# Side-chain changes in a minibinder against S100A13

The target was avian S100 calcium binding protein A13.

Target sequence: MAAAELTELELAIEKLVTTFLSHAGQEGRKGTLTASEFRDLVQLQLPNLMKDVPSLEEKMQELDVNKDEELKFSEYWRLMGELAKAIRREKAGKK

Starting minibinder sequence: SSSLDEALKEWMKWAKTESEGAEEAVKVAEKLGIVDEDLVEEFKDLVEKFKDAVDDGDADEAADYWEDLADPLEEILEQVAKALEAAKSG

This is the structural model for those sequences.
Amino acid sequence: MAAAELTELELAIEKLVTTFLSHAGQEGRKGTLTASEFRDLVQLQLPNLMKDVPSLEEKMQELDVNKDEELKFSEYWRLMGELAKAIRREKAGKK
Amino acid sequence: SSSLDEALKEWMKWAKTESEGAEEAVKVAEKLGIVDEDLVEEFKDLVEKFKDAVDDGDADEAADYWEDLADPLEEILEQVAKALEAAKSG
């Protein structure tokens, strides 16, 4: 792989993982998110979501119970989808 | 309420931006021939469906396709990481 191709690939990967990596490794292992780091990420990226959906706060507290469990990229990705589903449940008026 | 609608719009906009970053990374990896073509095809199919759901305003469908992207994207990133490590070692 030529040097220019390596740089192009590194820039593209960085673009994909910047949000995740900007929070990962501050408290725990490199390349994974703690529950606290995930909470900070969601608060920064999706402030209206965190403000307006009480069930999300409960979910974040549940994640925080297991400090040794860290999120790899795929788990982070899935969990962000679960947040959208939590909003949908709130809108459906089940509460 | 309008606040829950705003939260969903916020999520959809965020997710679309993140998916565009993922598309760019996968496109470069495909061009370089460092990832499995079947994984690339799976990713392309899912991200197209995700973007269609976002354009349609269907948050449930968008979230489902978003979550489906997790495994193929992680596998692609693992293959990219192996290629980068090999390039540094060689």

All structures and effects on binding described here were computed predictions, not measurements.

## Ala7 to Glu and Ala29 to Arg

On changing Ala7 to Glu and Ala29 to Arg, predicted binding suffered severely. In binder helix 1, Ala7 had rested against target Leu49 and Ile87, while Ala29 had grazed target Leu9. The mutant could not be placed reliably on the target. Both changes put a larger, charged side chain beside hydrophobic residues, so either could have been responsible. The starting design remained the running best.

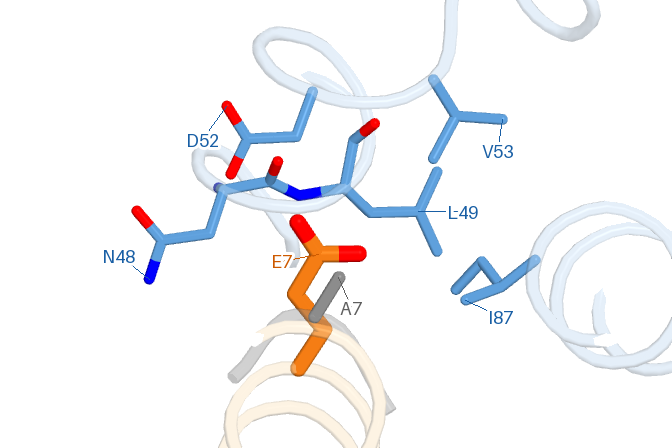
Ala7 to Glu, overlaid on the earlier pose, with the old side chain gray, the new one orange, and target Leu49 and Ile87 among the residues in blue. Dashes in these pictures mark polar contacts in a single prediction; the text goes by what most predictions agree on, which may be fewer bonds.

## Gly21 to Arg and Leu73 to Phe

Binding after changing Gly21 to Arg and Leu73 to Phe was predicted to be stronger. In helix 1, Gly21 had scarcely reached target Ala12 and Leu16, whereas arginine lay against Leu16. In helix 3, the new phenylalanine kept the leucine's contacts with target Leu16, Phe73 and Trp77.

Binder Glu18 and Ala22 gained contact with target Trp77. Binder Trp14 lost its hydrogen bond to target Gln45 and its contact with target Tyr76, and Glu18 lost its hydrogen bond to target Thr19. Fuller packing, or the removal of a flexible glycine from a helix, may have outweighed these losses. Both changes were carried forward.

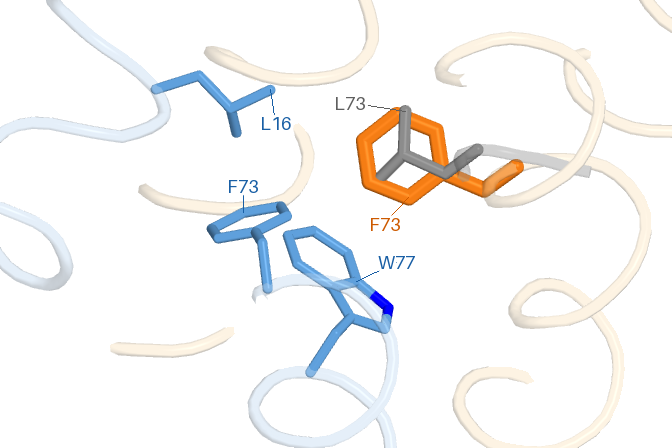
Binder Leu73 to Phe, with target Leu16, Phe73 and Trp77.

## Trp14 to Phe and Glu18 to Met

With Trp14 to Phe and Glu18 to Met, both in helix 1, modelled binding weakened greatly. Trp14 had contacted target Gln45, Leu46 and Met80; phenylalanine gave up Leu46 and added target Thr19, Phe20 and Leu41. Glu18 had touched target Trp77, whereas methionine met target Leu16, Thr19 and Phe20.

The start of helix 1 gained contacts with target Asn48 and Asp52. However, binder Glu10 lost its hydrogen bond to the backbone of target Leu49, and binder Trp66 and Phe73 parted from target Gly81 and Phe73, respectively. The new hydrophobic contacts may have come at the expense of the fit elsewhere. Neither change was kept.

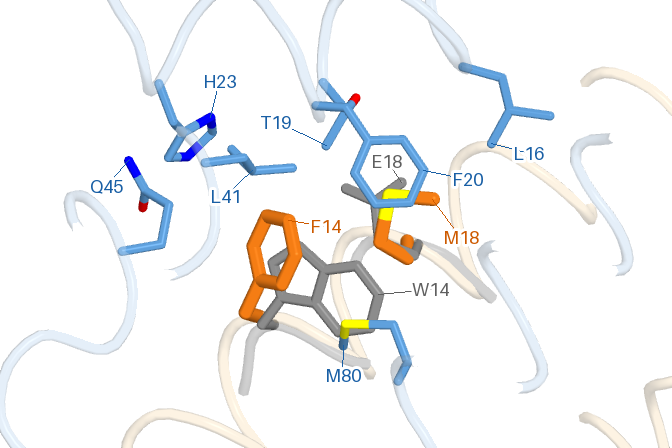
Trp14 to Phe and Glu18 to Met, with target Leu16, Thr19, Phe20, Leu41, Gln45 and Met80.

## Arg21 to Lys and Leu69 to Phe

Relative to the running best, the mutant with Arg21 to Lys and Leu69 to Phe was predicted to bind better. Lysine preserved the positive charge and the contact with target Leu16. In helix 3, Phe69 lay against target Trp77, as leucine had, and its ring may have offered the indole a broader surface, although neither change was tested alone. Binder Phe73 lost contact with target Phe73, and binder Glu74 lost a salt bridge to target Lys72. This mutant became the running best, carrying Lys21, Phe69 and Phe73.

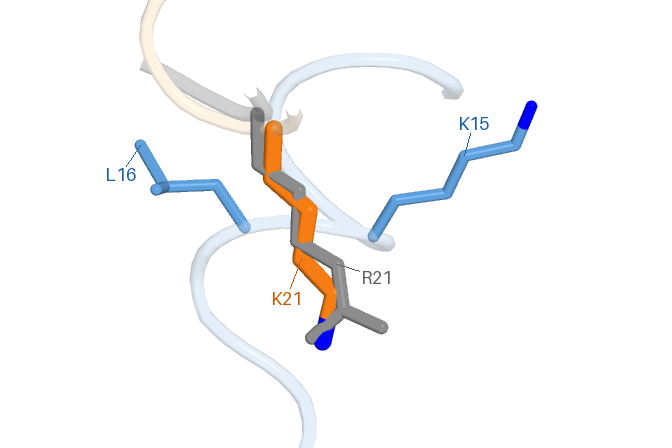
Arg21 to Lys, with target Lys15 and Leu16.

## Leu32 to Tyr and Glu74 to Thr

Leu32 to Tyr and Glu74 to Thr gave a binder predicted to be about on par with the running best. Leu32, in helix 1, had contacted target Met1, Glu5 and Leu9; tyrosine met Glu5 and hydrogen-bonded to target Glu8. Glu74, in helix 3, had formed a hydrogen bond to target Ser74 and a salt bridge to target Arg78; threonine still touched Ser74 and hydrogen-bonded to Arg78. Binder Trp14 lost contact with target Gln45. Gains and losses may have cancelled, and the running best was retained.

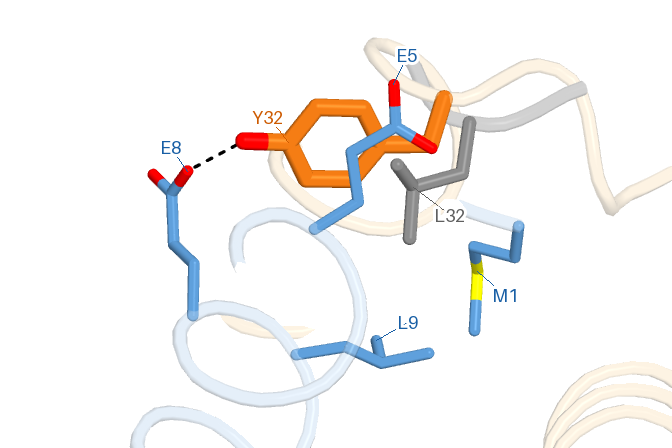
Leu32 to Tyr, with target Met1, Glu5, Glu8 and Leu9.

## Glu74 to Gly and Leu77 to Asn

On changing Glu74 to Gly and Leu77 to Asn, computed binding fell sharply, and no dependable complex emerged. Glycine removed the side chain that had engaged target Ser74 and Arg78, and may have loosened helix 3. Asparagine put a polar amide where binder Leu77 had met the ring of target Phe73, probably a poor match. Both changes were discarded.

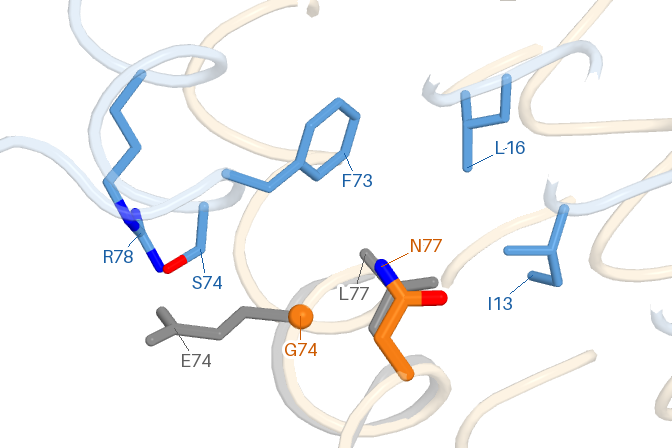
Glu74 to Gly and Leu77 to Asn, overlaid on the earlier pose, with target Phe73, Ser74 and Arg78.

## Leu4 to Ile and Ala29 to Ile

Binding after changing Leu4 to Ile and Ala29 to Ile was predicted to be much weaker. Leu4, near the start of helix 1, had lain against target Ile87, Glu90 and Lys91, and Ala29 had just reached target Leu9. The mutant's contacts were uncertain. Isoleucine branches close to the backbone, so it may have fitted poorly at either site despite being hydrophobic. The running best stood.

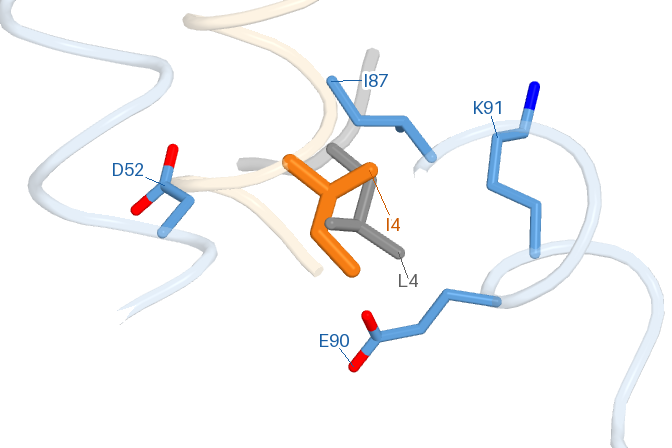
Leu4 to Ile, overlaid on the earlier pose, with target Ile87, Glu90 and Lys91.

## Ala25 to Leu and Glu74 to Lys

With Ala25 to Leu and Glu74 to Lys, predicted binding weakened greatly, leaving the binder's position unresolved. Ala25, in helix 1, had sat against target Ala12, where leucine may have lacked room. Lysine reversed the charge that had paired with target Arg78, plausibly turning attraction into repulsion. Neither change was carried forward.

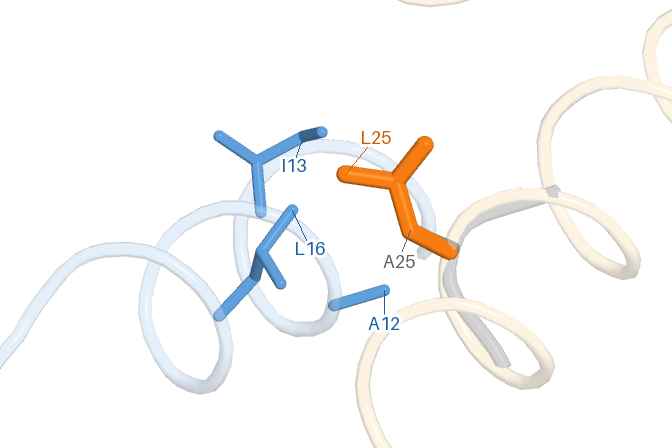
Ala25 to Leu, overlaid on the earlier pose, with target Ala12, Ile13 and Leu16.

## Lys31 to Glu and Ala83 to Leu

Relative to the running best, the mutant with Lys31 to Glu and Ala83 to Leu was expected to bind far worse. Lys31, in helix 1, had formed a salt bridge with target Glu8, which a glutamate would tend to repel. Ala83, in helix 3, had only brushed target Met1, which said little about the effect of leucine. Without a reliable complex the cause remained open, and the mutant was set aside.

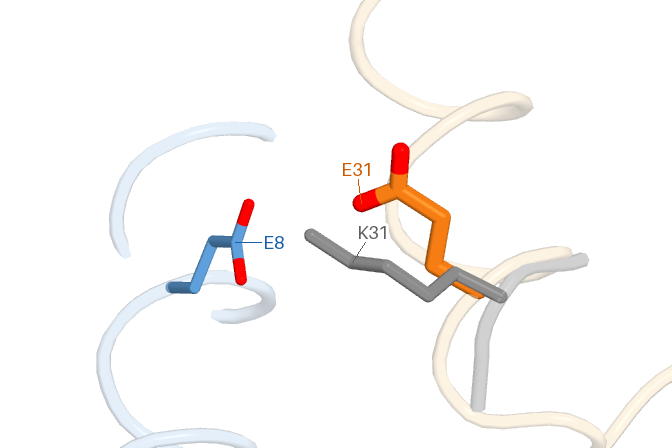
Lys31 to Glu, overlaid on the earlier pose, with target Glu8.

## Asp60 to Lys and Leu84 to Val

Asp60 to Lys and Leu84 to Val gave a binder predicted to be far poorer than the running best, with no trustworthy placement. Toward opposite ends of helix 3, Asp60 had contacted target Arg88, including through a backbone hydrogen bond, and Leu84 had met target Leu9. Lysine may have repelled the arginine, while the shorter valine may have fallen short of Leu9. Neither was kept.

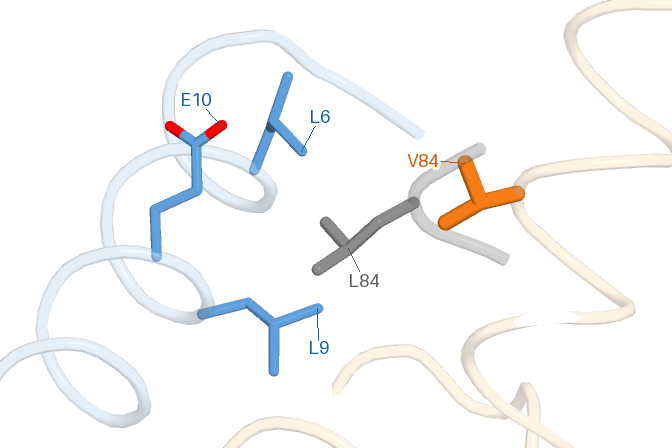
Leu84 to Val, overlaid on the earlier pose, with target Leu6, Leu9 and Glu10.

## Phe73 to Asp and Glu74 to Lys

On changing binder Phe73 to Asp and Glu74 to Lys, modelled binding suffered heavily, and new contacts could not be assigned. The phenylalanine had lain against target Leu16 and Trp77, where burying a carboxylate would probably be costly. Lysine again replaced the acidic partner of target Arg78, though its share of the loss was unknown. The running best was unchanged.

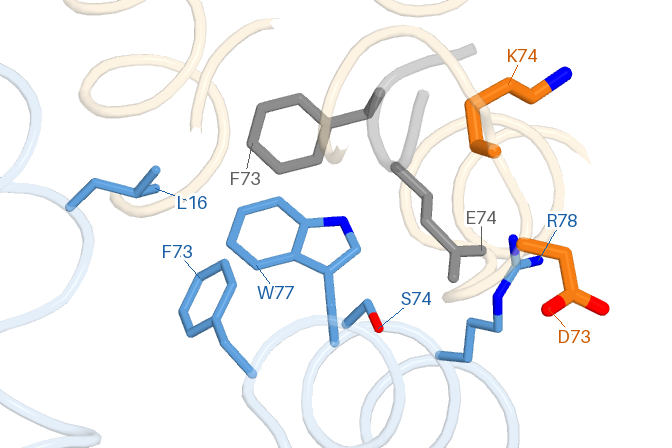
Binder Phe73 to Asp and Glu74 to Lys, overlaid on the earlier pose, with target Leu16, Phe73, Ser74, Trp77 and Arg78.

## Trp11 to Val and Phe69 to Trp

Binding after changing Trp11 to Val and Phe69 to Trp was computed to be far weaker. Trp11, in helix 1, had covered target Gly81 and Ala84 and hydrogen-bonded to the backbone of target Met80. A valine side chain offers neither that reach nor that donor, and tryptophan at position 69 may have crowded target Trp77. The mutant had no well-defined bound arrangement and was dropped.

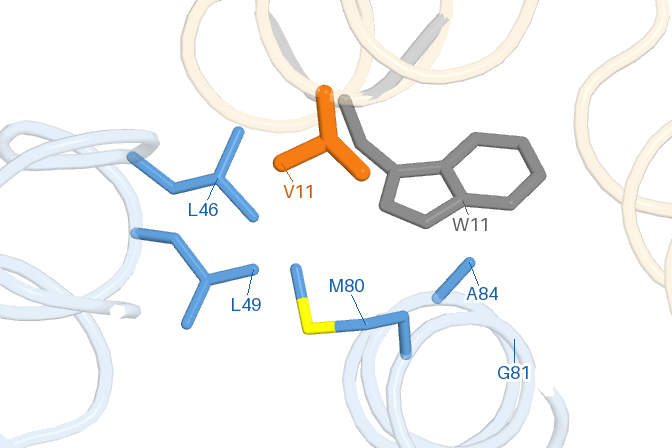
Trp11 to Val, overlaid on the earlier pose, with target Met80, Gly81 and Ala84.

## Glu67 to Ser and Leu77 to Trp

With Glu67 to Ser and Leu77 to Trp, both in helix 3, predicted binding weakened sharply and the interface became uncertain. Glu67 had formed a salt bridge with target Lys85 while lying near the like-charged target Glu82, so serine presumably removed both an attraction and a repulsion. Tryptophan may have been too bulky for the leucine's place against target Phe73. Neither change was retained.

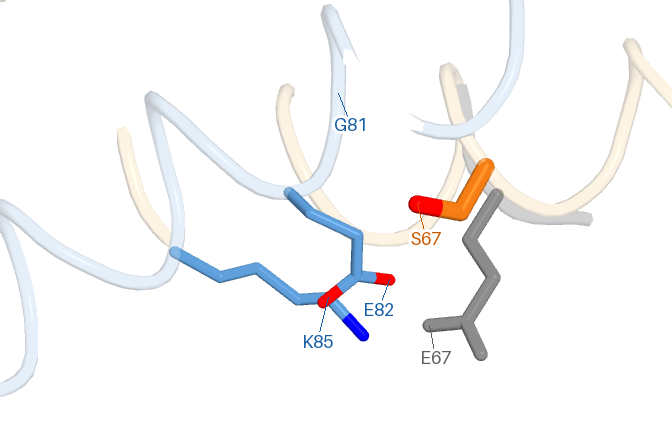
Glu67 to Ser, overlaid on the earlier pose, with target Gly81, Glu82 and Lys85.

## Glu18 to Leu and Asp60 to Glu

Relative to the running best, the mutant with Glu18 to Leu and Asp60 to Glu was predicted to bind much worse, and could not be positioned with confidence. Glu18 had contacted target Trp77, and Asp60 had contacted target Arg88. These contacts did not explain the loss, since leucine can lie against tryptophan and glutamate preserved the charge. The running best stood.

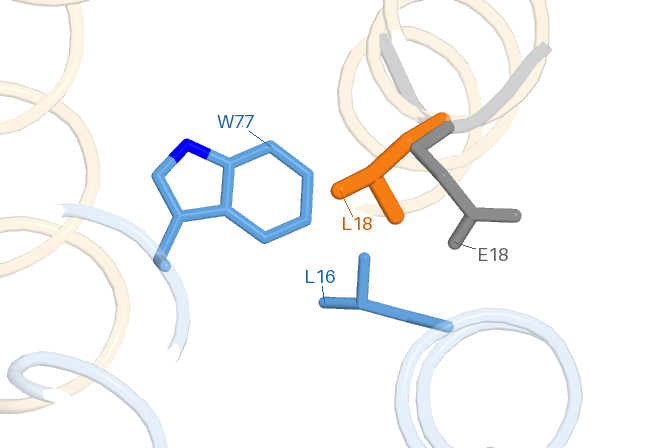
Glu18 to Leu, overlaid on the earlier pose, with target Leu16 and Trp77.

## Ala29 to Arg and Phe69 to Ile

Ala29 to Arg and Phe69 to Ile gave a binder expected to be much poorer than the running best, with unresolved contacts. Arginine again brought bulk and charge to a site beside target Leu9, and isoleucine removed the ring facing target Trp77. Leucine had served at position 69 earlier, so any harm from isoleucine may have involved its branching as well. Both changes were discarded.

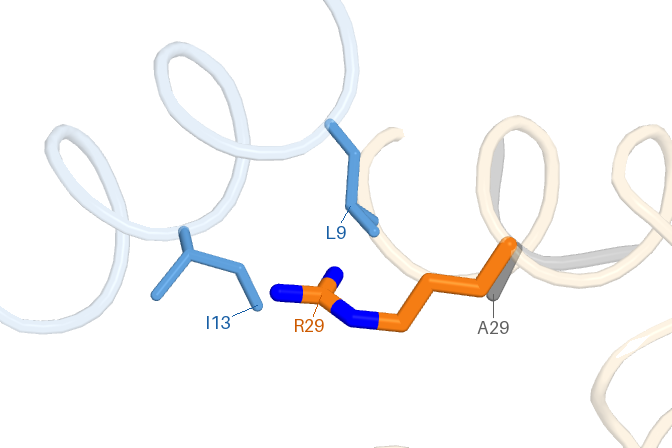
Ala29 to Arg, overlaid on the earlier pose, with target Leu9 and Ile13.

## Asp64 to Thr and Phe73 to Tyr

On changing Asp64 to Thr and Phe73 to Tyr in binder helix 3, predicted binding suffered greatly, and no reliable complex was obtained. Neutral threonine could not reproduce the salt bridges from Asp64 to target Lys85 and Arg88. Tyrosine added a hydroxyl that may have lacked a partner beside target Leu16 and Trp77. The mutant was not carried forward.

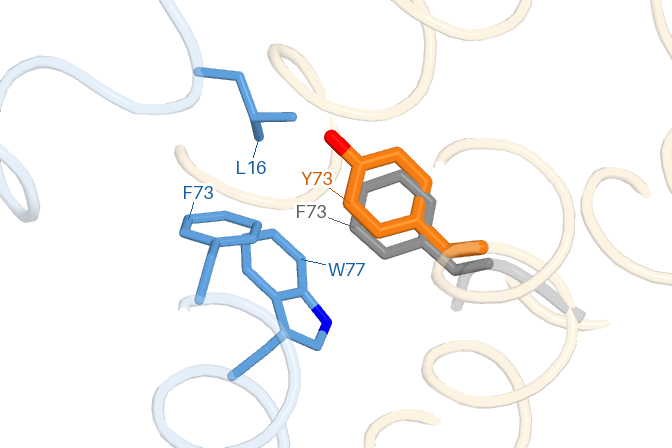
Binder Phe73 to Tyr, overlaid on the earlier pose, with target Leu16, Phe73 and Trp77.

## Ala25 to Leu and Ala83 to Glu

Binding after changing Ala25 to Leu and Ala83 to Glu was modelled as far weaker, with the binder's placement in doubt. Crowding against target Ala12 would fit both mutants containing Leu25. However, both mutants that replaced Ala83 also fared badly, despite its marginal contact with target Met1, so the effects could not be separated. Neither change was kept.

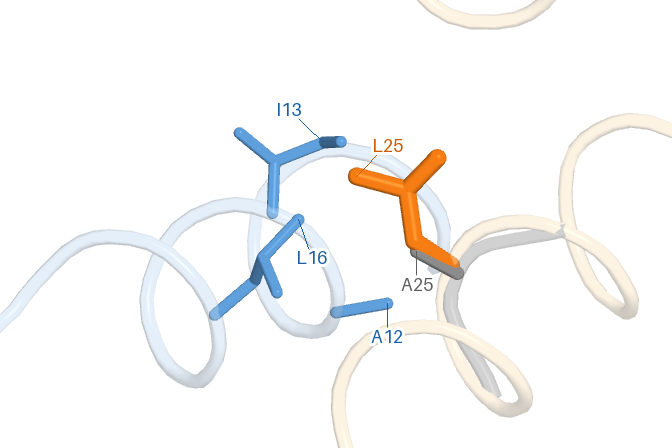
Ala25 to Leu, overlaid on the earlier pose, with target Ala12, Ile13 and Leu16.

## Gly21 to Lys, Leu69 to Phe and Leu73 to Phe

The best design overall carried Gly21 to Lys, Leu69 to Phe and Leu73 to Phe. It was predicted to bind better than the starting design, with a confidently modelled interface.

Final sequence: SSSLDEALKEWMKWAKTESEKAEEAVKVAEKLGIVDEDLVEEFKDLVEKFKDAVDDGDADEAADYWEDFADPFEEILEQVAKALEAAKSG

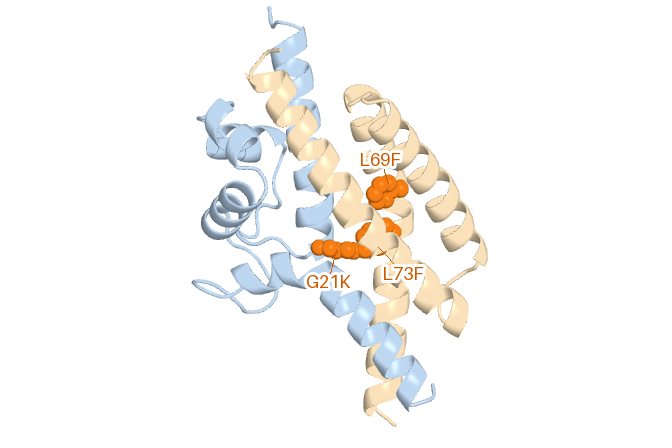
The final complex, with the target pale blue, the binder pale orange, and the changed side chains Lys21, Phe69 and Phe73 as orange spheres.

The predictions favored a binder whose helices 1 and 3 covered target Leu16 and Trp77, with phenylalanine at binder positions 69 and 73 and a long side chain such as lysine at 21. Binder Trp11, Trp14 and Trp66 extended this surface around target Trp77, Met80 and Gly81, while leucines at binder positions 4, 77 and 84 met outlying hydrophobic residues. Alanine appeared to suit binder positions 7, 25 and 29.

Around this core, the favored design had complementary charges: acids at binder positions 60, 64, 67, 71 and 74 faced target Arg78, Lys85 and Arg88, and binder Lys31 faced target Glu8. Binder Glu10 hydrogen-bonded to target Asn48 and Leu49. Threonine at binder position 74 was tolerated alongside tyrosine at 32.

Because every mutant combined changes, preferences at single positions remained inferences. On that footing, the predictions disfavored reversing paired charges, placing polar groups against the hydrophobic core, enlarging the interface alanines, replacing binder Glu18 with a hydrophobic residue, and shrinking binder Trp11 or Trp14.